The target is a protein from Paenibacillaceae annotated as Replication-relaxation. Its binding site lies where a helix and the loop after it meet several strands, forming a hydrophobic patch with polar and charged residues around the rim.

Target sequence: MITKYSDFRDDDFLILRFILKHGIVTTRQIMTHTDSMSRHAVYRRLRKLENARLIWRKKLASKLNVYFPHRDARDYLNYPVTVSNDASFYTAQHDLIINDLILYLKSAAASDFEYKTEREYRFELLKGIEDRQAIITRTNETRDSIPDFILYPPNLSIAVEAELTVKKATRLRKKIDLYANQLKNGDYTDVWYFVPDNSVGNAIKKAVDYVNKAWAASARSMTNTKGINVFQQIQIRALPPEVKGED

Starting binder, a helical miniprotein of 69 residues: MSRAARRAREEFKREIRELVRSGDPNAAERGLAALRRYAAQIGADFDSLIYIFVLAFGVFVTRSEVRFR

Predicted structure:
């Protein structure tokens, strides 16, 4: 086992962990993640990983290649994610936007914060559950509570949602009510919604206002243990213009 | 993005990084001032960039104020 992969170096692992963590990535996203490496070095290491059958490459469009992990990579690094041998192209666009948003936030903030992807959090929620029915129950209980990703700057835990389209008001209200409870319980310190335009932003704002009024009408305390109103910790932000998604 | 905007962003990032490393008890306040200058330089709305400050300094931001943990 060690001799099979003994010629891999730290830069190879930097790329492989990124692919495992994010699930599906473009070459451009890998290069942003590894900005200390030359383009030729990145391509050389991608070929090496592909030849070792630790990653797959697929063409989604005429000039858009994506990489995704092989199950052997998960096993080799004991990485805490579930790996399917099939890539889901239905969600690929959203996943690639999430990757770009995370990379933008790391670059723009000029800080080295930790983050957890949906894949990592989902694995954490299901870790150690072997009973099939218990897995189904846990999945159903948590489906609507999993953020797109979580950021961990110093002293904070921020649940992030990239909402690209206007959803039904009742669905938004239910999710906002859930986040308000989680903020009150200290599960997160903040919730951030990134939206492409005012139409989506206004729909979320209306859902926040609705749930806020519902809590007030029922005389529910809106403050967490630190005296912060939880509805003030749900913020709506514009997607940065640098976050492109698909071409 | 213009070359001038990219230069301003790199200078801003350098300033924030230095403030975070400094141990200065006023680093967060100075970082907020630096963000205001950067927003003005690129013609961006300050409130649209406040999350950069939150990520760098780990402080709460409410609608109308900044709070420390």
């Amino acid at each position: 086992m060690i001799t099979k992969y003994s010629d891999f170096r730290d830069d190879d692992f930097l790329i492989l962990r990124f692919i495992l963590k994010h699930g599906i990535v473009t070459t451009r996203q890998i290069m942003t993640h590894t900005d200390s490496m030359s383009r030729h070095a990145v391509y050389r290491r991608l070929r090496k990983l592909e030849n070792a059958r630790l990653i797959w490459r697929k063409k989604l469009a005429s000039k858009l290649n994506v990489y995704f992990p092989h199950r052997d990579a998960r096993d080799y690094l004991n990485y805490p994610v579930t790996v399917s041998n099939d890539a889901s192209f239905y969600t690929a666009q959203h996943d690639l936007i999430i990757n770009d948003l995370i990379l933008y936030l790391k670059s723009a903030a000029a800080s080295d914060f930790e983050y957890k992807t949906e894949r990592e959090y989902r694995f954490e929620l299901l870790k150690g559950i072997e009973d099939r029915q218990a897995i189904i129950t846990r999945t159903n209980e948590t489906r609507d509570s999993i953020p797109d990703f979580i950021l961990y700057p110093p002293n904070l835990s921020i649940a992030v949602e990239a909402e690209l389209t206007v959803k039904k008001a009742t669905r938004l209200r239910k999710k906002i009510d859930l986040y308000a409870n989680q903020l009150k319980n200290g599960d997160y310190t903040d919730v951030w919604y990134f939206v492409p335009d005012n139409s989506v932003g206004n729909a979320i704002k209306k859902a926040v206002d609705y749930v806020n009024k519902a809590w007030a009408a029922s005389a529910r305390s809106m403050t967490n243990t630190k005296g912060i109103n939880v509805f003030q910790q749900i913020q709506i932000r514009a997607l940065p213009p640098e976050v492109k998604g698909e071409d | 993005m213009s070359r001038a905007a990219r230069r301003a962003r790199e200078e801003f990032k350098r300033e924030i990084r230095e403030l975070v490393r400094s141990g200065d008890p006023n680093a967060a306040e100075r970082g907020l001032a630096a963000l205001r200058r950067y927003a003005a330089q690129i013609g961006a709305d300050f409130d649209s960039l406040i999350y950069i400050f939150v990520l760098a300094f780990g402080v709460f931001v409410t609608r109308s104020e900044v709070r420390f943990r």

All structures and binding effects here are computed rather than measured, and may be mistaken. Each round mutates the incumbent, meaning the best binder so far. At the start, the binder's third helix lies across the target's Leu105, Trp192 and Phe194, while its first helix reaches the target's Ser107, Ala110 and Glu242.

Q: The binder's Lys13 hydrogen-bonds to target Ser107 and rests on Ala110, while its Tyr51 hydrogen-bonds to target Tyr104 and nestles among Leu105, Trp192, Phe194 and Arg237. Does K13R/Y51R strengthen the binder's hold?

A: No, predicted binding gets far weaker, and no reliable bound arrangement emerges. Putting a charge into the hydrophobic patch is the likelier cause, though the two mutations are not separated.

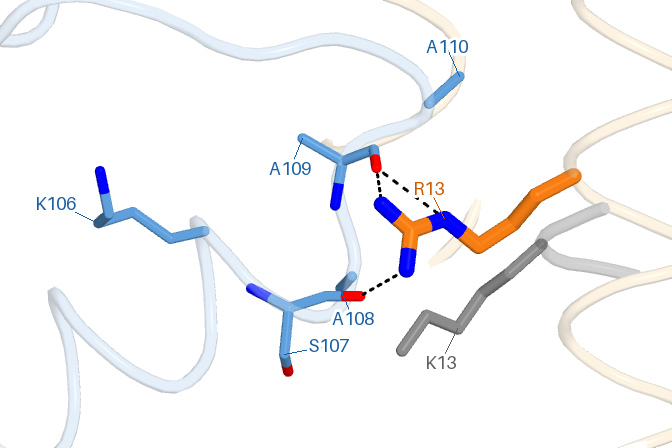
K13R near target Ser107 and Ala110, with the old side chain gray, the new one orange and target residues blue. Dashes in these pictures mark polar contacts in a single prediction; the text goes by what most predictions agree on, which may be fewer bonds.

Q: The binder's Ile50 grazes target Arg237, and its loop residue Val61 grazes target Gln233 and Gln235. Does I50Y/V61K improve binding, or is it a liability?

A: Neither; it is predicted to be about neutral, and the incumbent stays. Tyr50 finds no lasting partner and Lys61 only brushes target Asn155, so neither appears to add much.

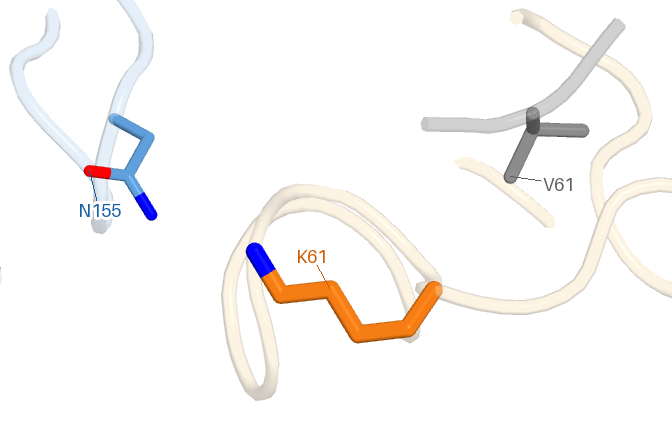
V61K beside target Asn155, with the old binder laid onto the new pose.

Q: Phe60, in the loop after the binder's third helix, sits loosely by target Leu156, Asp190 and Gln233. With F60R, would the complex be more or less stable?

A: More stable, by prediction, and F60R joins the incumbent. Arg60 forms a salt bridge with target Asp190. A positive charge probably suits this acidic spot on the rim better than a loosely held ring.

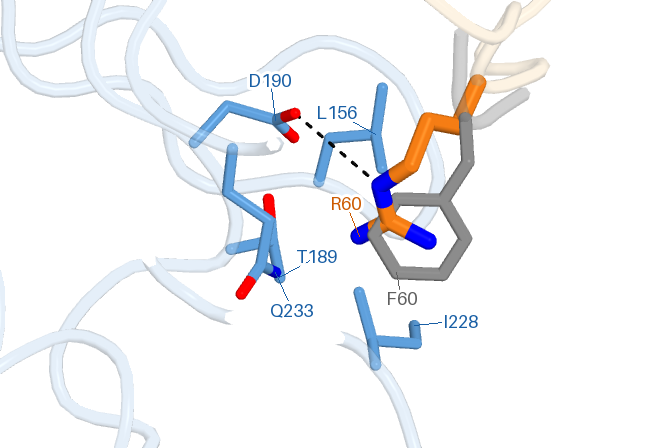
F60R among target Leu156, Thr189 and Asp190.

Q: In the same binder loop, Gly58 skims target Pro154, Asn155 and Leu156, and Arg63 skims target Ile234, Gln235 and Ile236. Is binding impaired by G58L/R63T?

A: Yes, severely in the prediction, which yields no convincing complex. Leucine may crowd the target or resist a turn that glycine makes easily, but losing Arg63 could also matter.

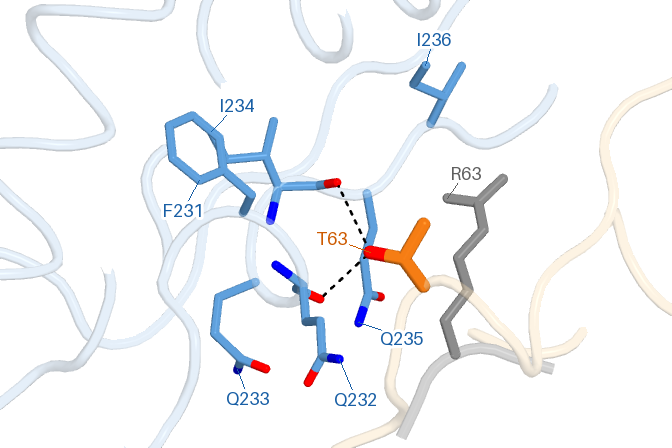
R63T near target Ile234, Gln235 and Ile236.

Q: The binder's Ala56, in helix three, lightly touches target Ala109, and its Arg60 pairs with target Asp190. Does A56L/R60Y tighten the binder's grip?

A: No, the modelled grip is far weaker, and the binder's placement becomes uncertain. Tyrosine cannot keep the salt bridge. Yet the starting binder docks with phenylalanine there, so bulk at position 56 is also a suspect.

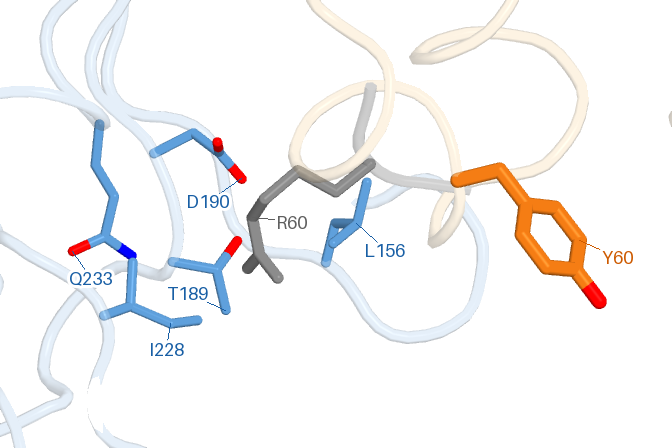
R60Y near target Leu156 and Asp190, with the variant laid onto the incumbent's pose.

Q: Arg9, in the binder's first helix, pairs with target Glu242 in the starting model but now just grazes Ser107. The binder's Arg63 lies lightly along the target strand around Gln235. Is R9S/R63M an improvement or a liability?

A: A predicted liability. Neither replacement keeps a steady contact, which suggests that at least one arginine contributes despite its light touch, perhaps through charge.

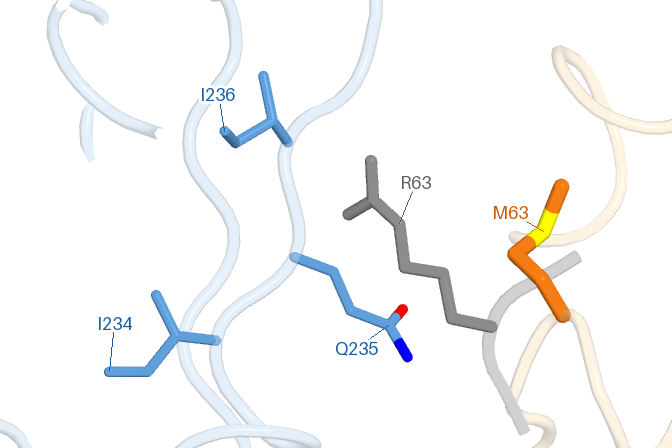
R63M alongside target Ile234, Gln235 and Ile236.

Q: The binder's Ile50 brushes target Arg237, and its Tyr51 presses against target Tyr104, Leu105, Trp192, Phe194 and Arg237. Would I50S/Y51I make the complex more or less stable?

A: Far more stable in the model, and both mutations are kept. Ser50 hydrogen-bonds to target Arg237, and Ile51 fits against target Leu105, Phe194 and Arg237. The binder shifts, and its Lys13 and Arg17 gain hydrogen bonds to the target backbone at Ser107 and Ala109, respectively. A smaller hydrophobic residue beside a polar one may let the helices settle better, although neither mutation can be credited alone.

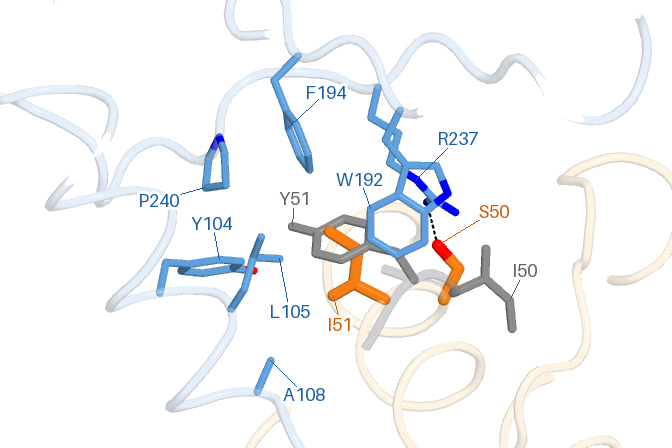
I50S/Y51I with target Tyr104, Leu105, Trp192, Phe194 and Arg237.

Q: Asp47, in the binder's third helix, just reaches target Arg237 and Ala238, while binder Gly58 skims target Pro154 and Leu156. Does D47W/G58Y impair binding?

A: Yes, predicted binding is badly impaired, with no dependable docking. Either large ring may be hard to accommodate, and once again the loop loses its glycine.

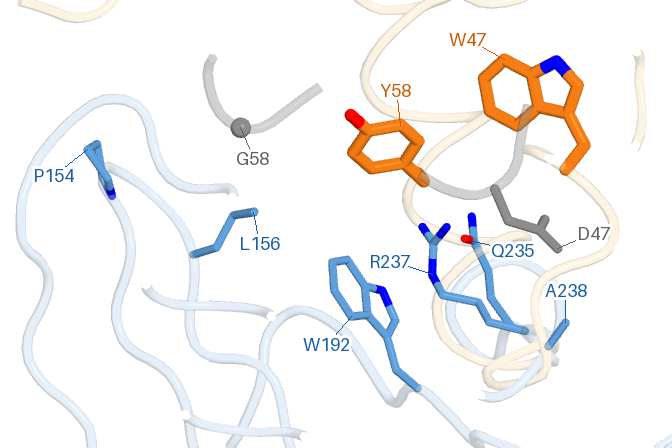
D47W/G58Y laid onto the incumbent's pose, near target Pro154, Leu156, Arg237 and Ala238.

Q: Ala8 and Ala40, in the binder's first and second helices, have no lasting contact with the target. Does A8L/A40R strengthen binding?

A: Yes, it strengthens predicted binding, and both mutations enter the incumbent. Neither new side chain engages the target, but binder Arg17 gains a hydrogen bond to the backbone of target Ser107, and binder Arg60 settles against target Asp190. The benefit may be indirect, through the binder's own fold.

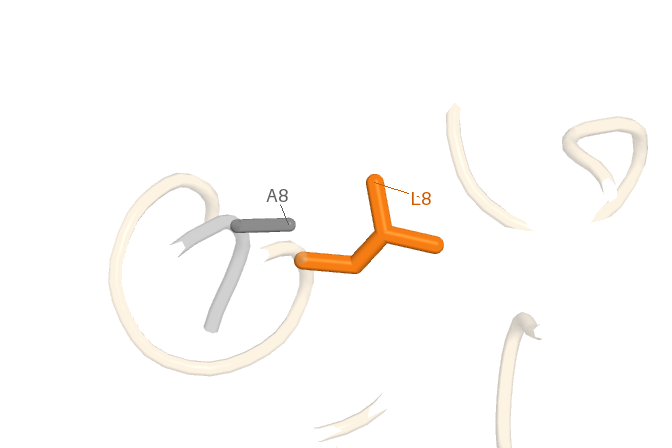
A8L, with no target residue close enough to draw.

Q: In the binder's third helix, Ile52 rests on target Ala108 and Val54 on target Trp192. Does I52R/V54T help binding, or is it a liability?

A: It is a large liability in the prediction. Thr54 still meets target Trp192, and Arg52 adds a hydrogen bond to the backbone of target Ala108. However, binder Lys13 leaves that alanine and binder Arg17 loses both its bonds to the target backbone, suggesting that the first helix is disturbed.

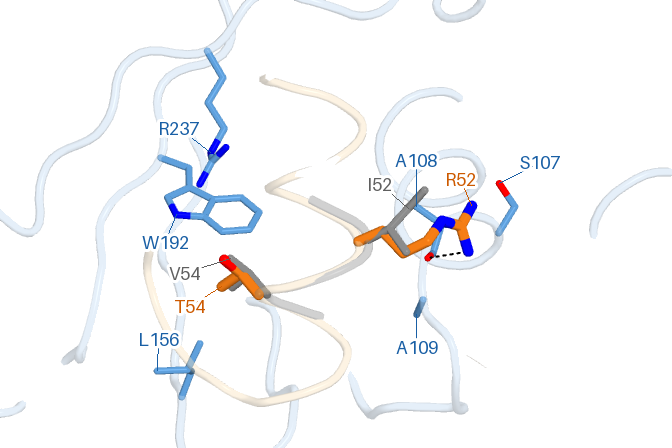
I52R/V54T with target Ala108 and Trp192.

Q: The binder's Val54 leans on target Trp192, and its Gly58 lies by the target loop from Pro154 to Leu156. With V54A/G58L, would the complex be more or less stable?

A: Far less stable, by prediction, with no trustworthy bound structure. Alanine would cover less of the tryptophan, and another setback involving Gly58 adds to the suspicion that a large side chain does not fit there.

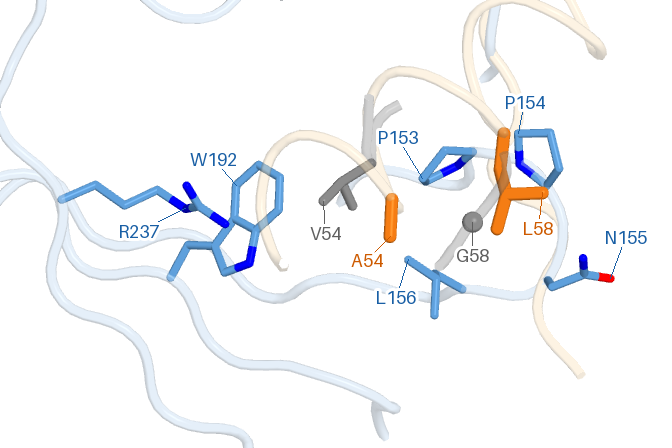
V54A/G58L laid onto the incumbent's pose, near target Pro154, Leu156 and Trp192.

Q: Ala5 and Glu11, in the binder's first helix, make no steady target contact. Is binding impaired by A5T/E11Q?

A: Yes, computed binding is impaired. The replacements also stay clear of the target, and the contacts do not explain the loss.

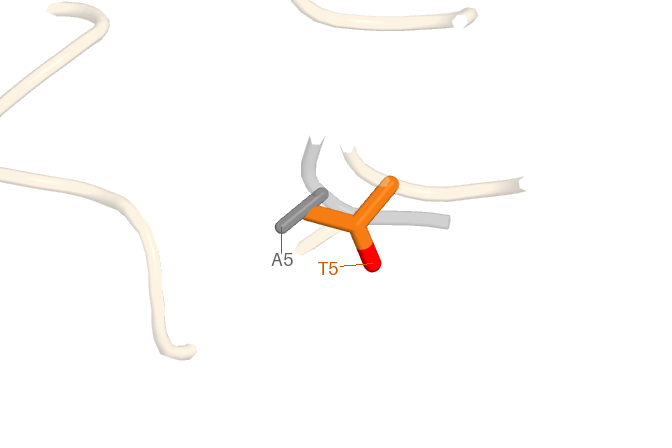
A5T, with no target residue near enough to show.

Q: In helix three, the binder's Phe46 has no regular target partner, while its Asp47 now hydrogen-bonds to the backbone of target Ala238. Does F46I/D47Y strengthen the hold?

A: No, the predicted hold is far weaker. Tyr47 makes hydrogen bonds and packing contacts with target Gln235 and Arg237. But binder Arg9 loses the salt bridge to target Glu242 that it has in the incumbent, and binder Arg17 lets go of target Ala109. Either mutation might unseat the first helix, outweighing the local gains.

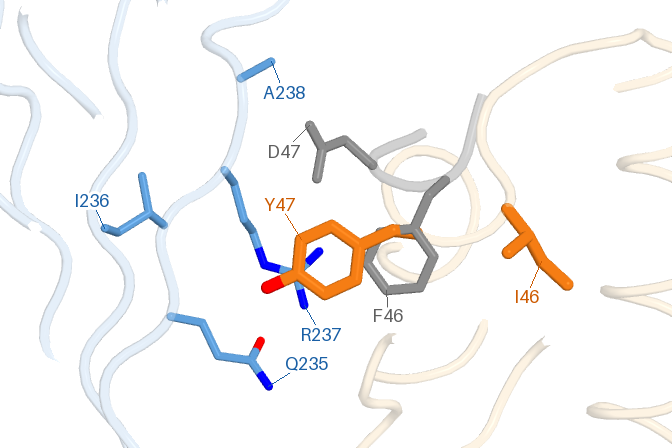
F46I/D47Y near target Gln235, Arg237 and Ala238.

Q: The binder's Ile52 sits against target Ala108. Does I52R alone improve binding, or is it a liability?

A: It is a large predicted liability. Arg52 again bonds to the backbone of target Ala108, while the binder's Lys13 and Arg17 lose the same contacts as with I52R/V54T. This mutation is thus enough to do the damage, probably by crowding or repelling those positive neighbours.

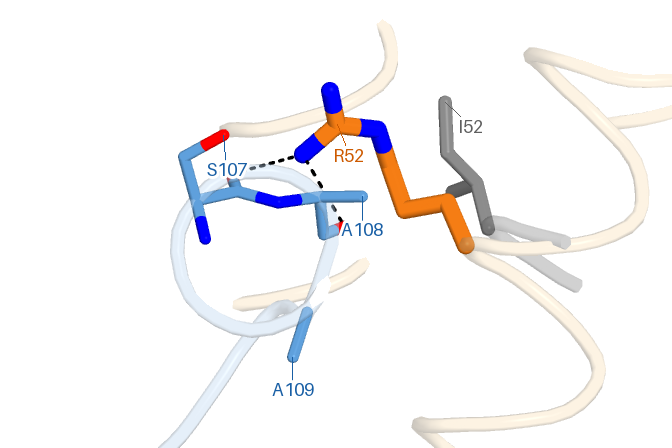
I52R beside target Ser107, Ala108 and Ala109.

Q: The binder's Asp47 bonds to the backbone of target Ala238, and its Gly58 grazes target Pro154, Asn155 and Leu156. Would D47W/G58V leave the complex more or less stable?

A: Far less stable in the model, which cannot place the binder with confidence. Losing the aspartate's bond, stiffening the loop with valine, or both could be responsible.

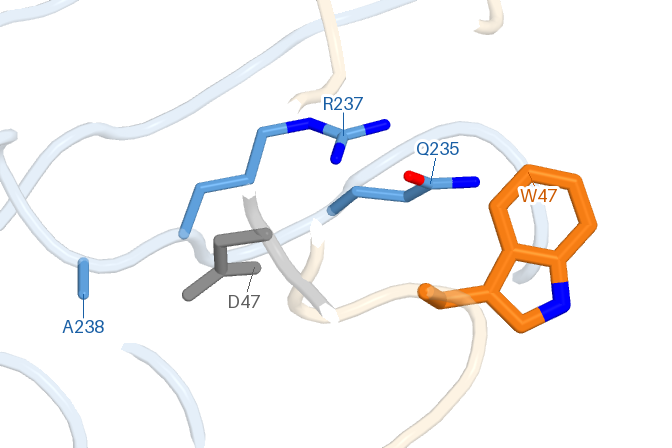
D47W laid onto the incumbent's pose, near target Gln235, Arg237 and Ala238.

Q: The binder's Val54 lies against target Trp192. Is binding impaired by V54T alone?

A: No, predicted binding is roughly preserved, though the incumbent keeps valine. Threonine maintains the tryptophan contact, presumably because it has a similar branched shape. This also points to I52R as the harmful half of the earlier pair.

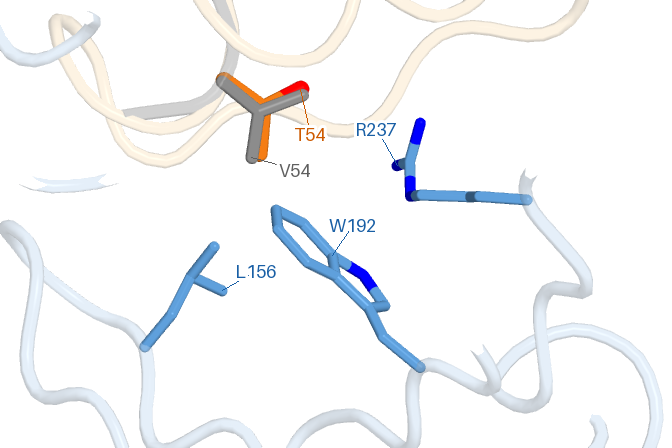
V54T with target Leu156, Trp192 and Arg237.

Q: Arg6, in the binder's first helix, brushes target Glu242, and binder Ala56 brushes target Ala110 and Pro154. Does R6H/A56E strengthen binding?

A: No, binding is expected to be far weaker. His6 has no steady partner. Glu56 hydrogen-bonds to target Ser111, but binder Arg17 loses its bonds to the target backbone and binder Val20 leaves target Ala110. As with leucine, a larger residue at position 56 may interfere, though neither is tested alone.

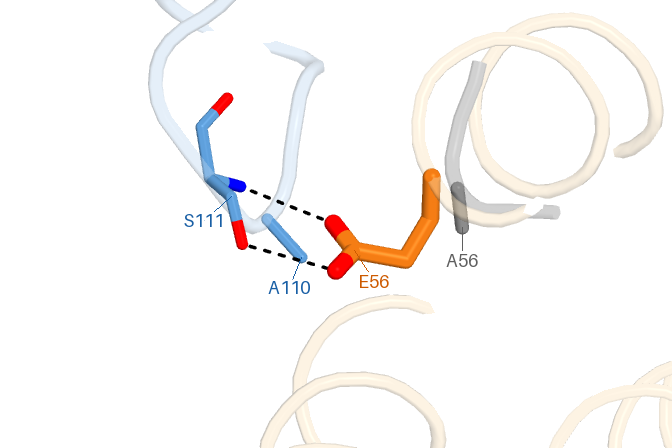
A56E next to target Ala110 and Ser111.

The best design overall carries A8L/A40R/I50S/Y51I/F60R. It is predicted to bind far better than the starting binder, with a confidently modelled interface.

Final sequence: MSRAARRLREEFKREIRELVRSGDPNAAERGLAALRRYARQIGADFDSLSIIFVLAFGVRVTRSEVRFR

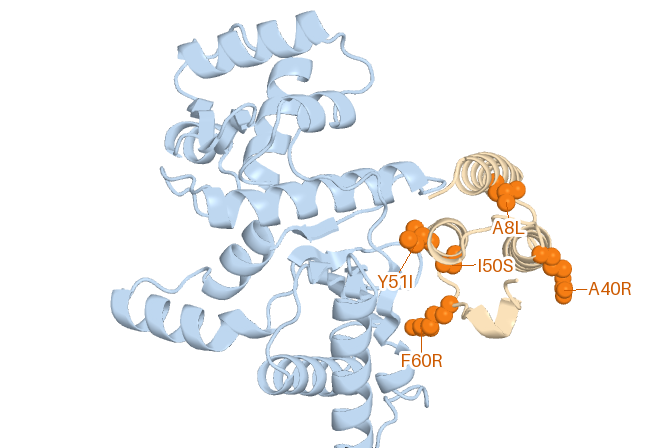
The final complex, with the target pale blue, the binder pale orange and side chains that differ from the start as orange spheres.

The predictions favor an aliphatic face on the binder's third helix: Ile51 against target Leu105 and Phe194, Ile52 on target Ala108, and Leu55 among target Leu105, Ala109 and Pro153. A small branched residue at binder position 54, valine or threonine, suits target Trp192.

Around that core they favor matched polar partners: binder Arg60 for target Asp190, Ser50 for target Arg237 (tested only together with Ile51), Asp47 for the target backbone at Ala238, and Arg9 for target Glu242. The binder's Lys13 and Arg17 hold the target backbone at Ser107 and Ala109, while its Leu8 and Arg40 appear, as a pair, to help indirectly.

The clearest thing to avoid is arginine at binder position 52. Paired mutations also argue, less directly, against a positive charge at 51, aromatic rings at 47, larger residues at 56, and replacing Gly58 or Arg63. In these models, a new hydrogen bond is a poor trade whenever the first helix loses contacts along the way.